# Mutating an antibody Fv against a GntR-type helix-turn-helix protein

The site on this HTH gntR-type domain-containing protein posed a mixed chemical problem. Acidic and basic side chains lay close together, beside exposed loop backbone and a hydrophobic patch. An antibody covering such a surface has to bury the nonpolar parts while compensating polar groups for the water they lose.

Target sequence: MSFDFLPDKPIYQQLIDRITGDLIRGALQPGEKLPSVREYAVEAGVNANTMQRVYKELEGMGITETKRGQGTFVTENAERLGQLREEKKAQLIDDFIRNIEALGFTEEEIAESMTRRRQP

Starting Fv: VH: QVQLVQSGAEVKKPGASVKVSCKASGYTFTDFAIHWVRQAPGQGLEWMGYINPKSGFTKYNEKFRGKATMTSDTSASTAYMELSSLRSDDTAVYYCARRGAGFASLAYWGQGTTVTVSS VL: DIVMTQSPSTLSASVGDRVTITCKASQDISNYLAWYQQKPGKAPKLLISDASSLQSGVPSRFSGSGSGTEFTLTISSLQPDDFATYFCQQVYTPPLTFGQGTKLEIK

Co-folded model of the target and the binder:
């Protein structure tokens, strides 16, 4: 088993999050070739249909492009990749704020704490 | 069969430059980034950075910013790394490498280029 | 930068021994961990990707495990060909840092 998937989230979503994370962190570069559906399905320990869904969804998100006879590549669209980065950042902030408010902290209180973290 | 063939050993004096080449074959050169890794004598491996041959984009380990310059020539399927203002502590073996079909692990390595800097 | 710390730095062992090399990451890197073998005068050879995925042509006595911050490389029955230096590398985020290496020597 190459990958350890969490049971509380669909496998295809975890794979999408993995690939998008690789792009955001810079481990995977714009224009680079992705493994074939078959190759990555073997590496991840999932069936080909699951990986086909992952690749279809990434392409629908505008993150990858399939070039006939050559394979699937990370998009070179810098504007779309910048949007992806901002979307993920916004999602994480929203999730964080919801969690903090559920515990009774105010956004102002947290913003002050964040400012203190940046000071020497 | 993926193959990375590097240029031969170099002996340089302090203050000089050197340009190491890495010629790729057995795959479409622009499909994968070329990584550079250094190994000083008797020491471990240090990741220096990569170049994306398709776009020319580079990512450097900050330790080597200003020291190393990575370029490529897609028509020759060749990546280059130039080291400037050489010092004796730049003496090392320099490897080029490419990831495998999976992500990020370096499956294919050049044979290494020994750069010796001595006064 | 993610610091990768290997232990031990040097390991003396005999043919037939079971050996374990540990690699610790300074932050959670999921399974983004590779293991390499390097013999003197040679380029590193990739043994294991994704913390546990054995590369084609690598003997089955090699295995990797771990996730998050702590990883191990195990050789179940040491052979003469296995005396080398071993490196881990995190491939999670640049700079793609290596551990300092573990030299496996014949006892």
């Amino acid at each position: 088993m190459s990958f350890d998937f969490l049971p509380d989230k669909p496998i295809y979503q975890q794979l999408i999050d993995r690939i998008t994370g690789d792009l955001i962190r810079g481990a995977l570069q714009p224009g680079e070739k992705l493994p074939s559906v078959r190759e990555y399905a073997v590496e991840a320990g999932v069936n080909a249909n699951t990986m086909q869904r992952v690749y279809k969804e990434l392409e629908g998100m505008g993150i990858t492009e399939t070039k006939r006879g050559q394979g699937t590549f990370v998009t070179e669209n810098a504007e779309r990749l910048g949007q992806l980065r901002e979307e993920k950042k916004a999602q994480l902030i929203d999730d964080f704020i919801r969690n903090i408010e559920a515990l009774g902290f105010t956004e102002e209180e947290i913003a002050e704490s964040m400012t203190r973290r940046r000071q020497p | 069969q993926v193959q990375l063939v590097q240029s031969g050993a170099e002996v340089k004096k302090p203050g000089a430059s050197v340009k190491v080449s890495c010629k790729a074959s057995g795959y479409t050169f622009t499909d994968f980034a070329i990584h550079w890794v250094r190994q000083a004598p008797g020491q471990g491996l240090e990741w220096m950075g990569y170049i994306n041959p398709k776009s020319g984009f580079t990512k450097y380990n900050e330790k080597f910013r200003g020291k190393a310059t990575m370029t490529s020539d897609t028509s020759a399927s060749t990546a280059y790394m130039e080291l400037s203002s050489l010092r004796s502590d730049d003496t090392a073996v320099y490897y080029c490498a490419r990831r495998g079909a999976g992500f990020a692990s370096l499956a294919y390595w050049g044979q290494g280029t020994t750069v010796t800097v001595s006064s | 930068d993610i610091v990768m710390t290997q232990s031990p730095s040097t390991l003396s062992a005999s043919v037939g021994d079971r050996v374990t090399i540990t690699c610790k990451a300074s932050q959670d890197i999921s399974n983004y961990l590779a293991w390499y073998q390097q013999k003197p005068g040679k380029a590193p050879k990739l043994l294991i990707s994704d913390a546990s995925s054995l590369q084609s042509g690598v003997p089955s006595r090699f295995s990797g495990s771990g996730s998050g911050t702590e990883f191990t490389l195990t050789i179940s029955s040491l052979q003469p060909d296995d005396f080398a230096t071993y490196f881990c590398q995190q491939v999670y985020t640049p700079p793609l840092t290596f551990g300092q290496g573990t030299k496996l020597e014949i006892k």

All structures were modelled, and every change in binding is a computed estimate that no experiment has tested. Numbering is sequential along each chain. Antibody residues are marked heavy or light, and unmarked residues belong to the target. Each variant was compared with its parent, the best design up to that point.

## Heavy Lys54 to Thr

Mutating heavy Lys54 to Thr was predicted to make the Fv bind much more weakly. This CDR-H2 lysine had hydrogen-bonded to the Gly31 backbone and rested against Gly31 and Glu76, despite the nearby positive charge of Lys67. The variant could not be placed reliably, but threonine was probably too short to keep those contacts.

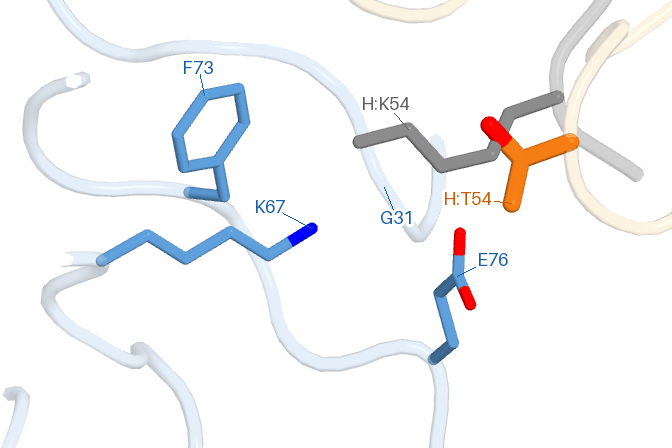
Heavy Lys54 to Thr near Gly31, Lys67 and Glu76, with the old side chain gray, the new one orange and target residues blue. Here and below, any dashes link polar atoms that lie close in one sampled model; some don't hold up in repeat predictions, and the text doesn't count them.

## Light Asn31 to Lys

With light Asn31 changed to Lys, predicted binding was weaker. In CDR-L1, the asparagine had hydrogen-bonded to Arg18 and the Ser2 backbone. The lysine's position remained uncertain, though a positive charge beside Arg18 would plausibly be unfavorable.

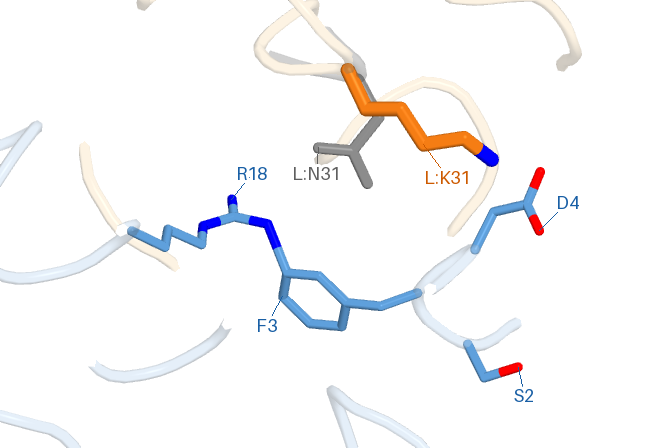
Light Asn31 to Lys, with Ser2, Phe3, Asp4 and Arg18.

## Heavy Phe103 to Arg

The heavy Phe103 to Arg variant was predicted to bind more weakly. From CDR-H3, the phenyl ring had nestled among Ile19, Leu28, Leu34, Pro35 and Tyr40. No dependable arrangement emerged for arginine, whose charge would presumably be costly to bury in that hydrophobic patch.

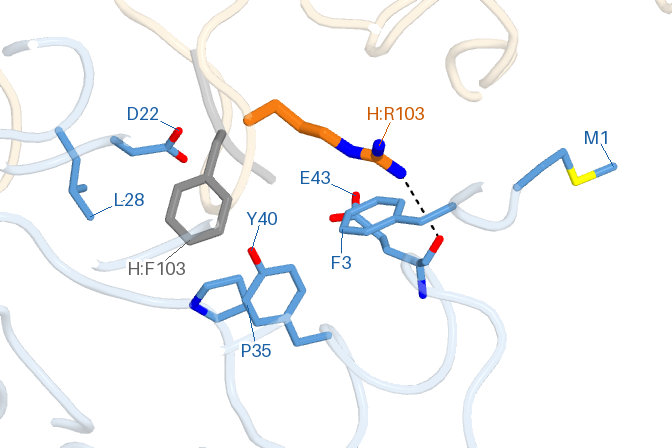
Heavy Phe103 to Arg, with Asp22, Leu28, Pro35, Tyr40 and Glu43.

## Light Asn31 to Leu

Changing light Asn31 to Leu gave much weaker predicted binding. Leucine is close to asparagine in size, but its side chain cannot hydrogen-bond to Ser2 or Arg18. Lost polarity was a likely cause, although there was no trustworthy model of the new contacts.

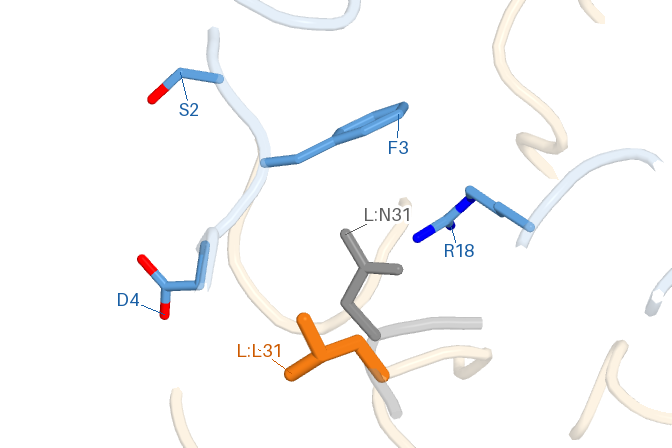
Light Asn31 to Leu beside Ser2, Phe3, Asp4 and Arg18.

## Light Asn31 to Tyr

An Fv carrying light Asn31 to Tyr was predicted to bind much more weakly, and its bound geometry was unresolved. Taken together, the lysine, leucine and tyrosine results suggested that a compact polar amide best suited the space by Ser2 and Arg18.

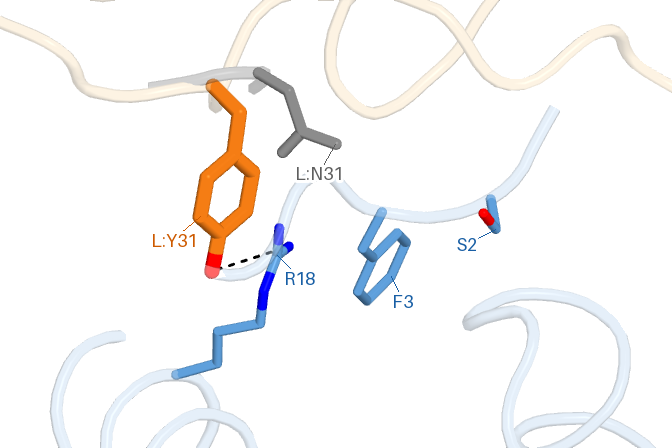
Light Asn31 to Tyr beside Ser2, Phe3 and Arg18.

## Light Ser53 to Asp

Predicted binding weakened sharply when light Ser53 became Asp. The CDR-L2 serine had hydrogen-bonded to Ser2, whereas the aspartate could not be located with confidence. It may have added unwelcome negative charge to a loop where light Asp50 already lay near Glu43.

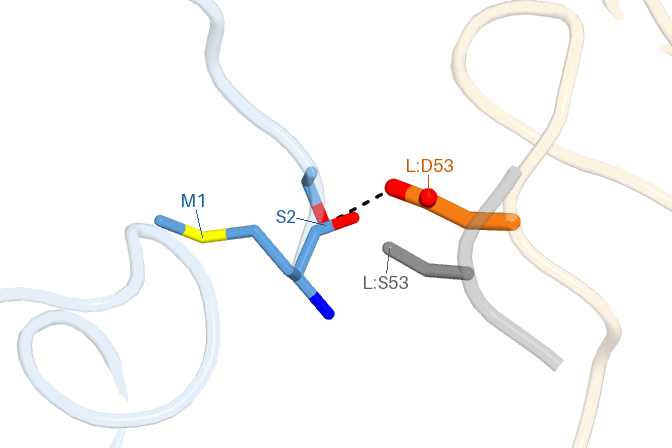
Light Ser53 to Asp, with Met1 and Ser2.

## Light Tyr32 to Phe

The light Tyr32 to Phe variant was predicted to bind much more weakly. This CDR-L1 tyrosine had lain against Arg18 and Asp22 and hydrogen-bonded to Asp22 and Arg25. No reliable structure showed what phenylalanine did. One possibility was that a bulky ring without its hydroxyl shielded those charges from water and offered nothing in return.

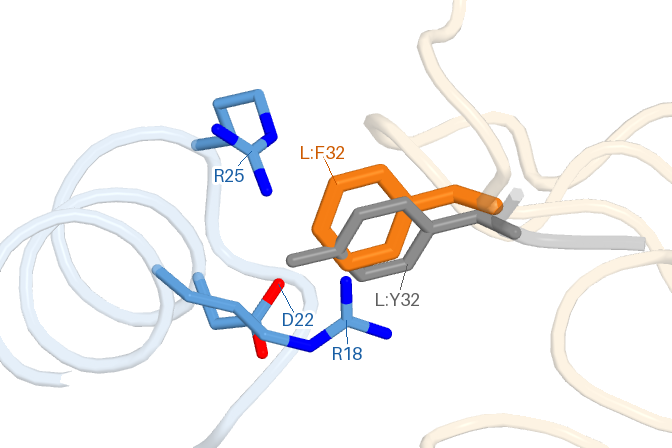
Light Tyr32 to Phe among Arg18, Asp22 and Arg25.

## Light Asp50 to Ser

Mutating light Asp50 to Ser gave a variant predicted to bind more tightly, which replaced the starting design as parent. The CDR-L2 aspartate had touched Phe3 and formed a salt bridge with Arg18, but it also sat near Glu43. Serine instead lay against Glu43 and hydrogen-bonded to it. Light Ser49 and light Ser53 gained hydrogen bonds to the same glutamate, and light Asn31 picked up a contact with Phe3. Exchanging charge repulsion for a cluster of hydroxyl donors apparently outweighed the lost salt bridge.

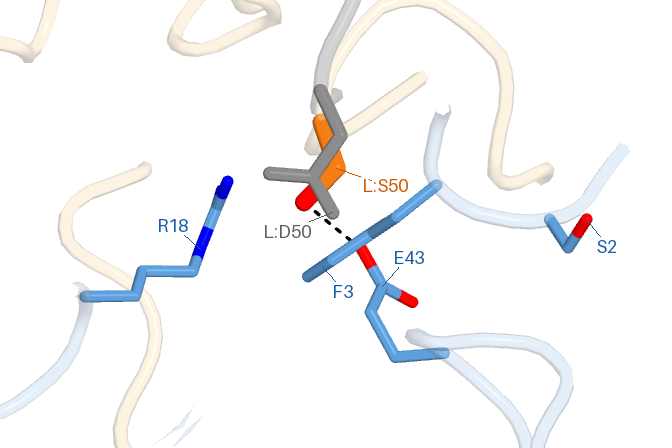
Light Asp50 to Ser, with Ser2, Phe3, Arg18 and Glu43.

## Light Tyr92 to Asn

Light Tyr92 to Asn weakened predicted binding. The CDR-L3 asparagine kept the tyrosine's backbone hydrogen bond and packing with Arg25, and even added a hydrogen bond. However, light Thr93 stopped packing against Arg25, light Ser53 lost its bond to Glu43, and heavy Phe103 traded contact with Glu43 for Leu28 and Leu34. These mixed changes did not clearly explain the result.

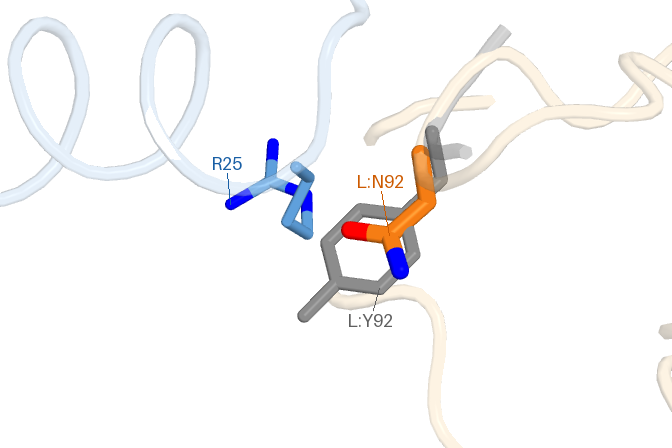
Light Tyr92 to Asn beside Arg25.

## Heavy Phe32 to Tyr and light Leu96 to Phe

Together, heavy Phe32 to Tyr and light Leu96 to Phe were predicted to tighten binding, and both were carried forward. In CDR-H1, tyrosine leaned on Lys33 as phenylalanine had. In CDR-L3, leucine had made no persistent target contact, while the larger phenylalanine reached Ala27. That added nonpolar contact may have helped, but neither mutation was tested alone.

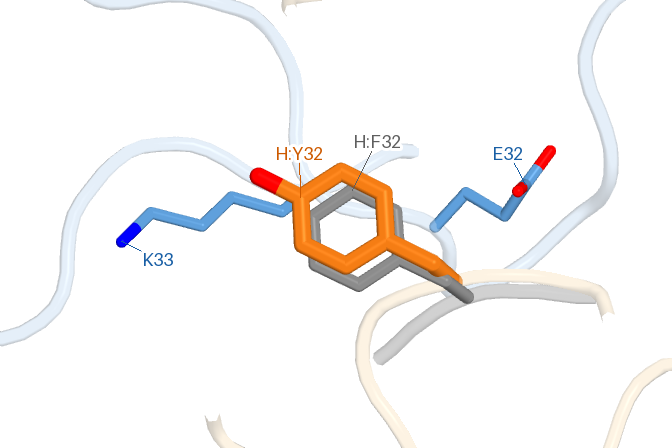
Heavy Phe32 to Tyr, with Glu32 and Lys33.

## Light Tyr32 to Ala

The light Tyr32 to Ala variant was predicted to bind more tightly and became the parent. Alanine only grazed Arg18, giving up the tyrosine's packing and its hydrogen bonds to Asp22 and Arg25. Light Pro94 also lost contact with Gly26, but heavy Phe103 gained contacts with Ile19, Asp22 and Ala27.

Removing the ring may have let CDR-H3 settle closer while leaving the charged residues accessible to water. That would reconcile this result with the phenylalanine variant, which kept the bulk without the hydroxyl, although the two had different parents.

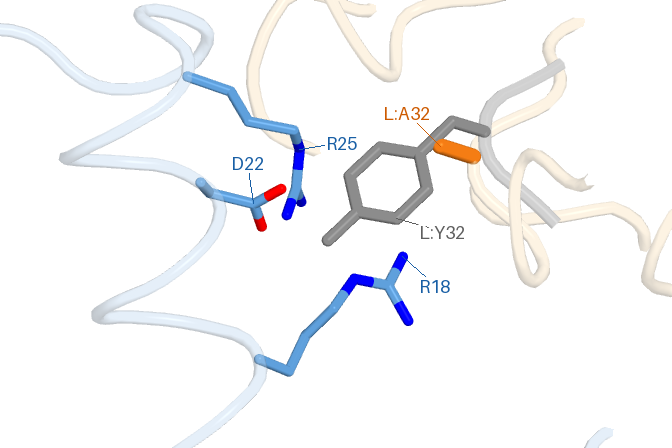
Light Tyr32 to Ala among Arg18, Asp22 and Arg25.

## Heavy Lys54 to His

Changing heavy Lys54 to His led to weaker predicted binding. Histidine touched Glu76 and hydrogen-bonded to it, but lacked the lysine's contacts with Gly31, and heavy Phe103 lost contact with Leu34. A bond to Glu76 seemed a poor substitute for reaching the loop backbone.

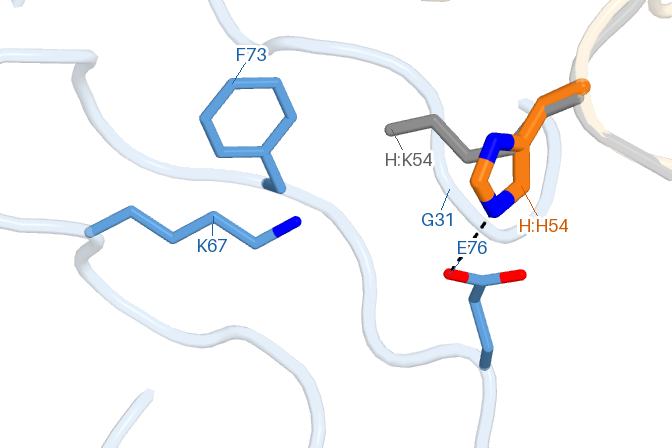
Heavy Lys54 to His, with Gly31, Lys67, Phe73 and Glu76.

## Heavy Lys54 to Asn and light Ser53 to Lys

The variant combining heavy Lys54 to Asn with light Ser53 to Lys was predicted to bind much more weakly. Asparagine, like histidine, bonded to Glu76 and gave up Gly31. The new light-chain lysine lay against Val42 and Glu43 without the serine's hydrogen bond to Glu43. In CDR-H3, heavy Ala101 lost contact with Pro35, and heavy Phe103 with Ile19. Either mutation, or both, could have been responsible.

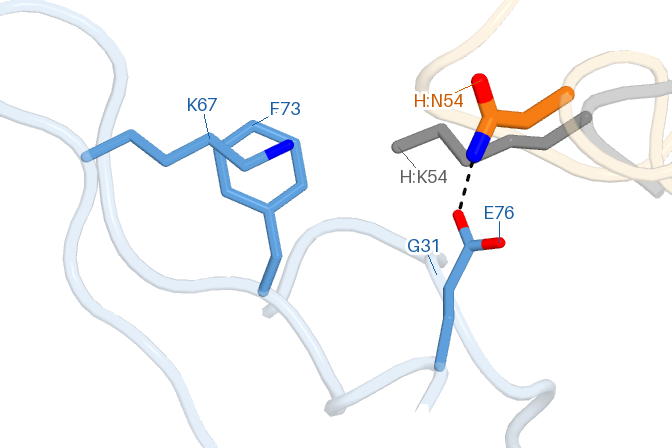
Heavy Lys54 to Asn, with Gly31, Lys67, Phe73 and Glu76.

## Heavy Phe103 to Tyr

With heavy Phe103 mutated to Tyr, the Fv was predicted to bind more weakly. Tyrosine retained most of the ring's contacts and hydrogen-bonded to Asp22, but no longer touched Ala27 or Leu34. Heavy Arg99, heavy Ala101 and heavy Ala104 also lost packing, while heavy Ala33, light Ser50 and light Pro94 gained contacts. Accommodating the hydroxyl probably disturbed the fit of CDR-H3 against the hydrophobic patch.

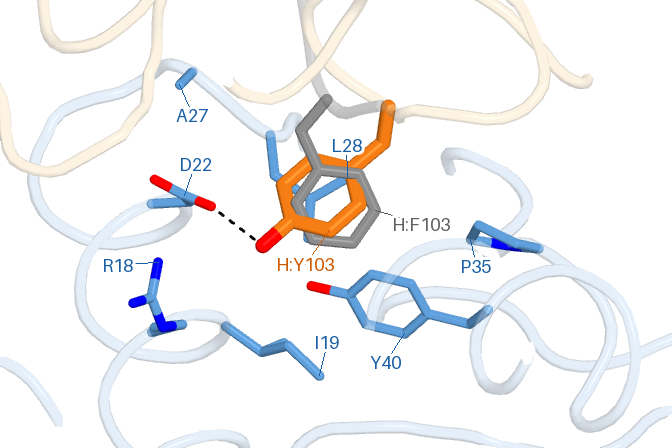
Heavy Phe103 to Tyr, with Ile19, Asp22, Ala27, Leu28, Pro35 and Tyr40.

## The final design and what the predictions favored

The best design carried heavy Phe32 to Tyr, light Tyr32 to Ala, light Asp50 to Ser and light Leu96 to Phe. It was predicted to bind much more tightly than the starting Fv, with a confidently modelled interface.

Final Fv: VH: QVQLVQSGAEVKKPGASVKVSCKASGYTFTDYAIHWVRQAPGQGLEWMGYINPKSGFTKYNEKFRGKATMTSDTSASTAYMELSSLRSDDTAVYYCARRGAGFASLAYWGQGTTVTVSS VL: DIVMTQSPSTLSASVGDRVTITCKASQDISNALAWYQQKPGKAPKLLISSASSLQSGVPSRFSGSGSGTEFTLTISSLQPDDFATYFCQQVYTPPFTFGQGTKLEIK

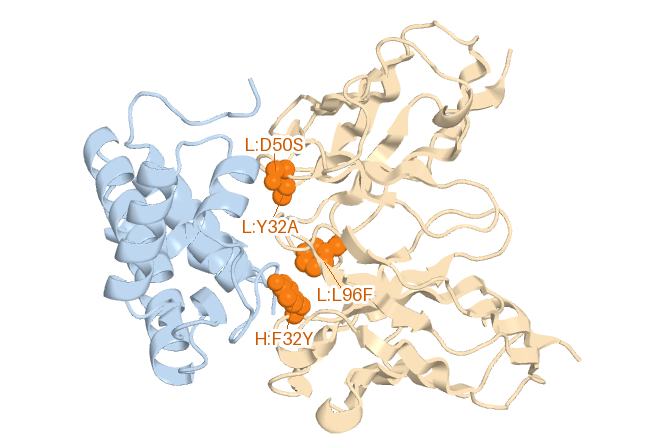
The whole final complex, with the target pale blue, the Fv pale orange and the side chains that differ from the start as orange spheres.

On the heavy chain, the predictions favored a nonpolar aromatic ring at position 103 for the patch around Leu28 and Pro35, and a long lysine at position 54 to reach the Gly31 backbone. Heavy Asp31, heavy Tyr50, heavy Asn52 and heavy Arg99 also hydrogen-bonded to the target loop's backbone, with the arginine forming a salt bridge to Glu32, though none of these was varied.

On the light chain, they favored small, neutral hydroxyl groups around Glu43, asparagine at position 31 beside Arg18, alanine at position 32 and tyrosine at position 92 against Arg25. Light Phe96 and heavy Tyr32 were supported only as a pair.

The predictions argued against acidic residues near Glu43, charge or a hydroxyl at heavy 103, shorter side chains at heavy 54, and a bare phenyl ring at light 32. An extra hydrogen bond was not enough when the surrounding contacts suffered.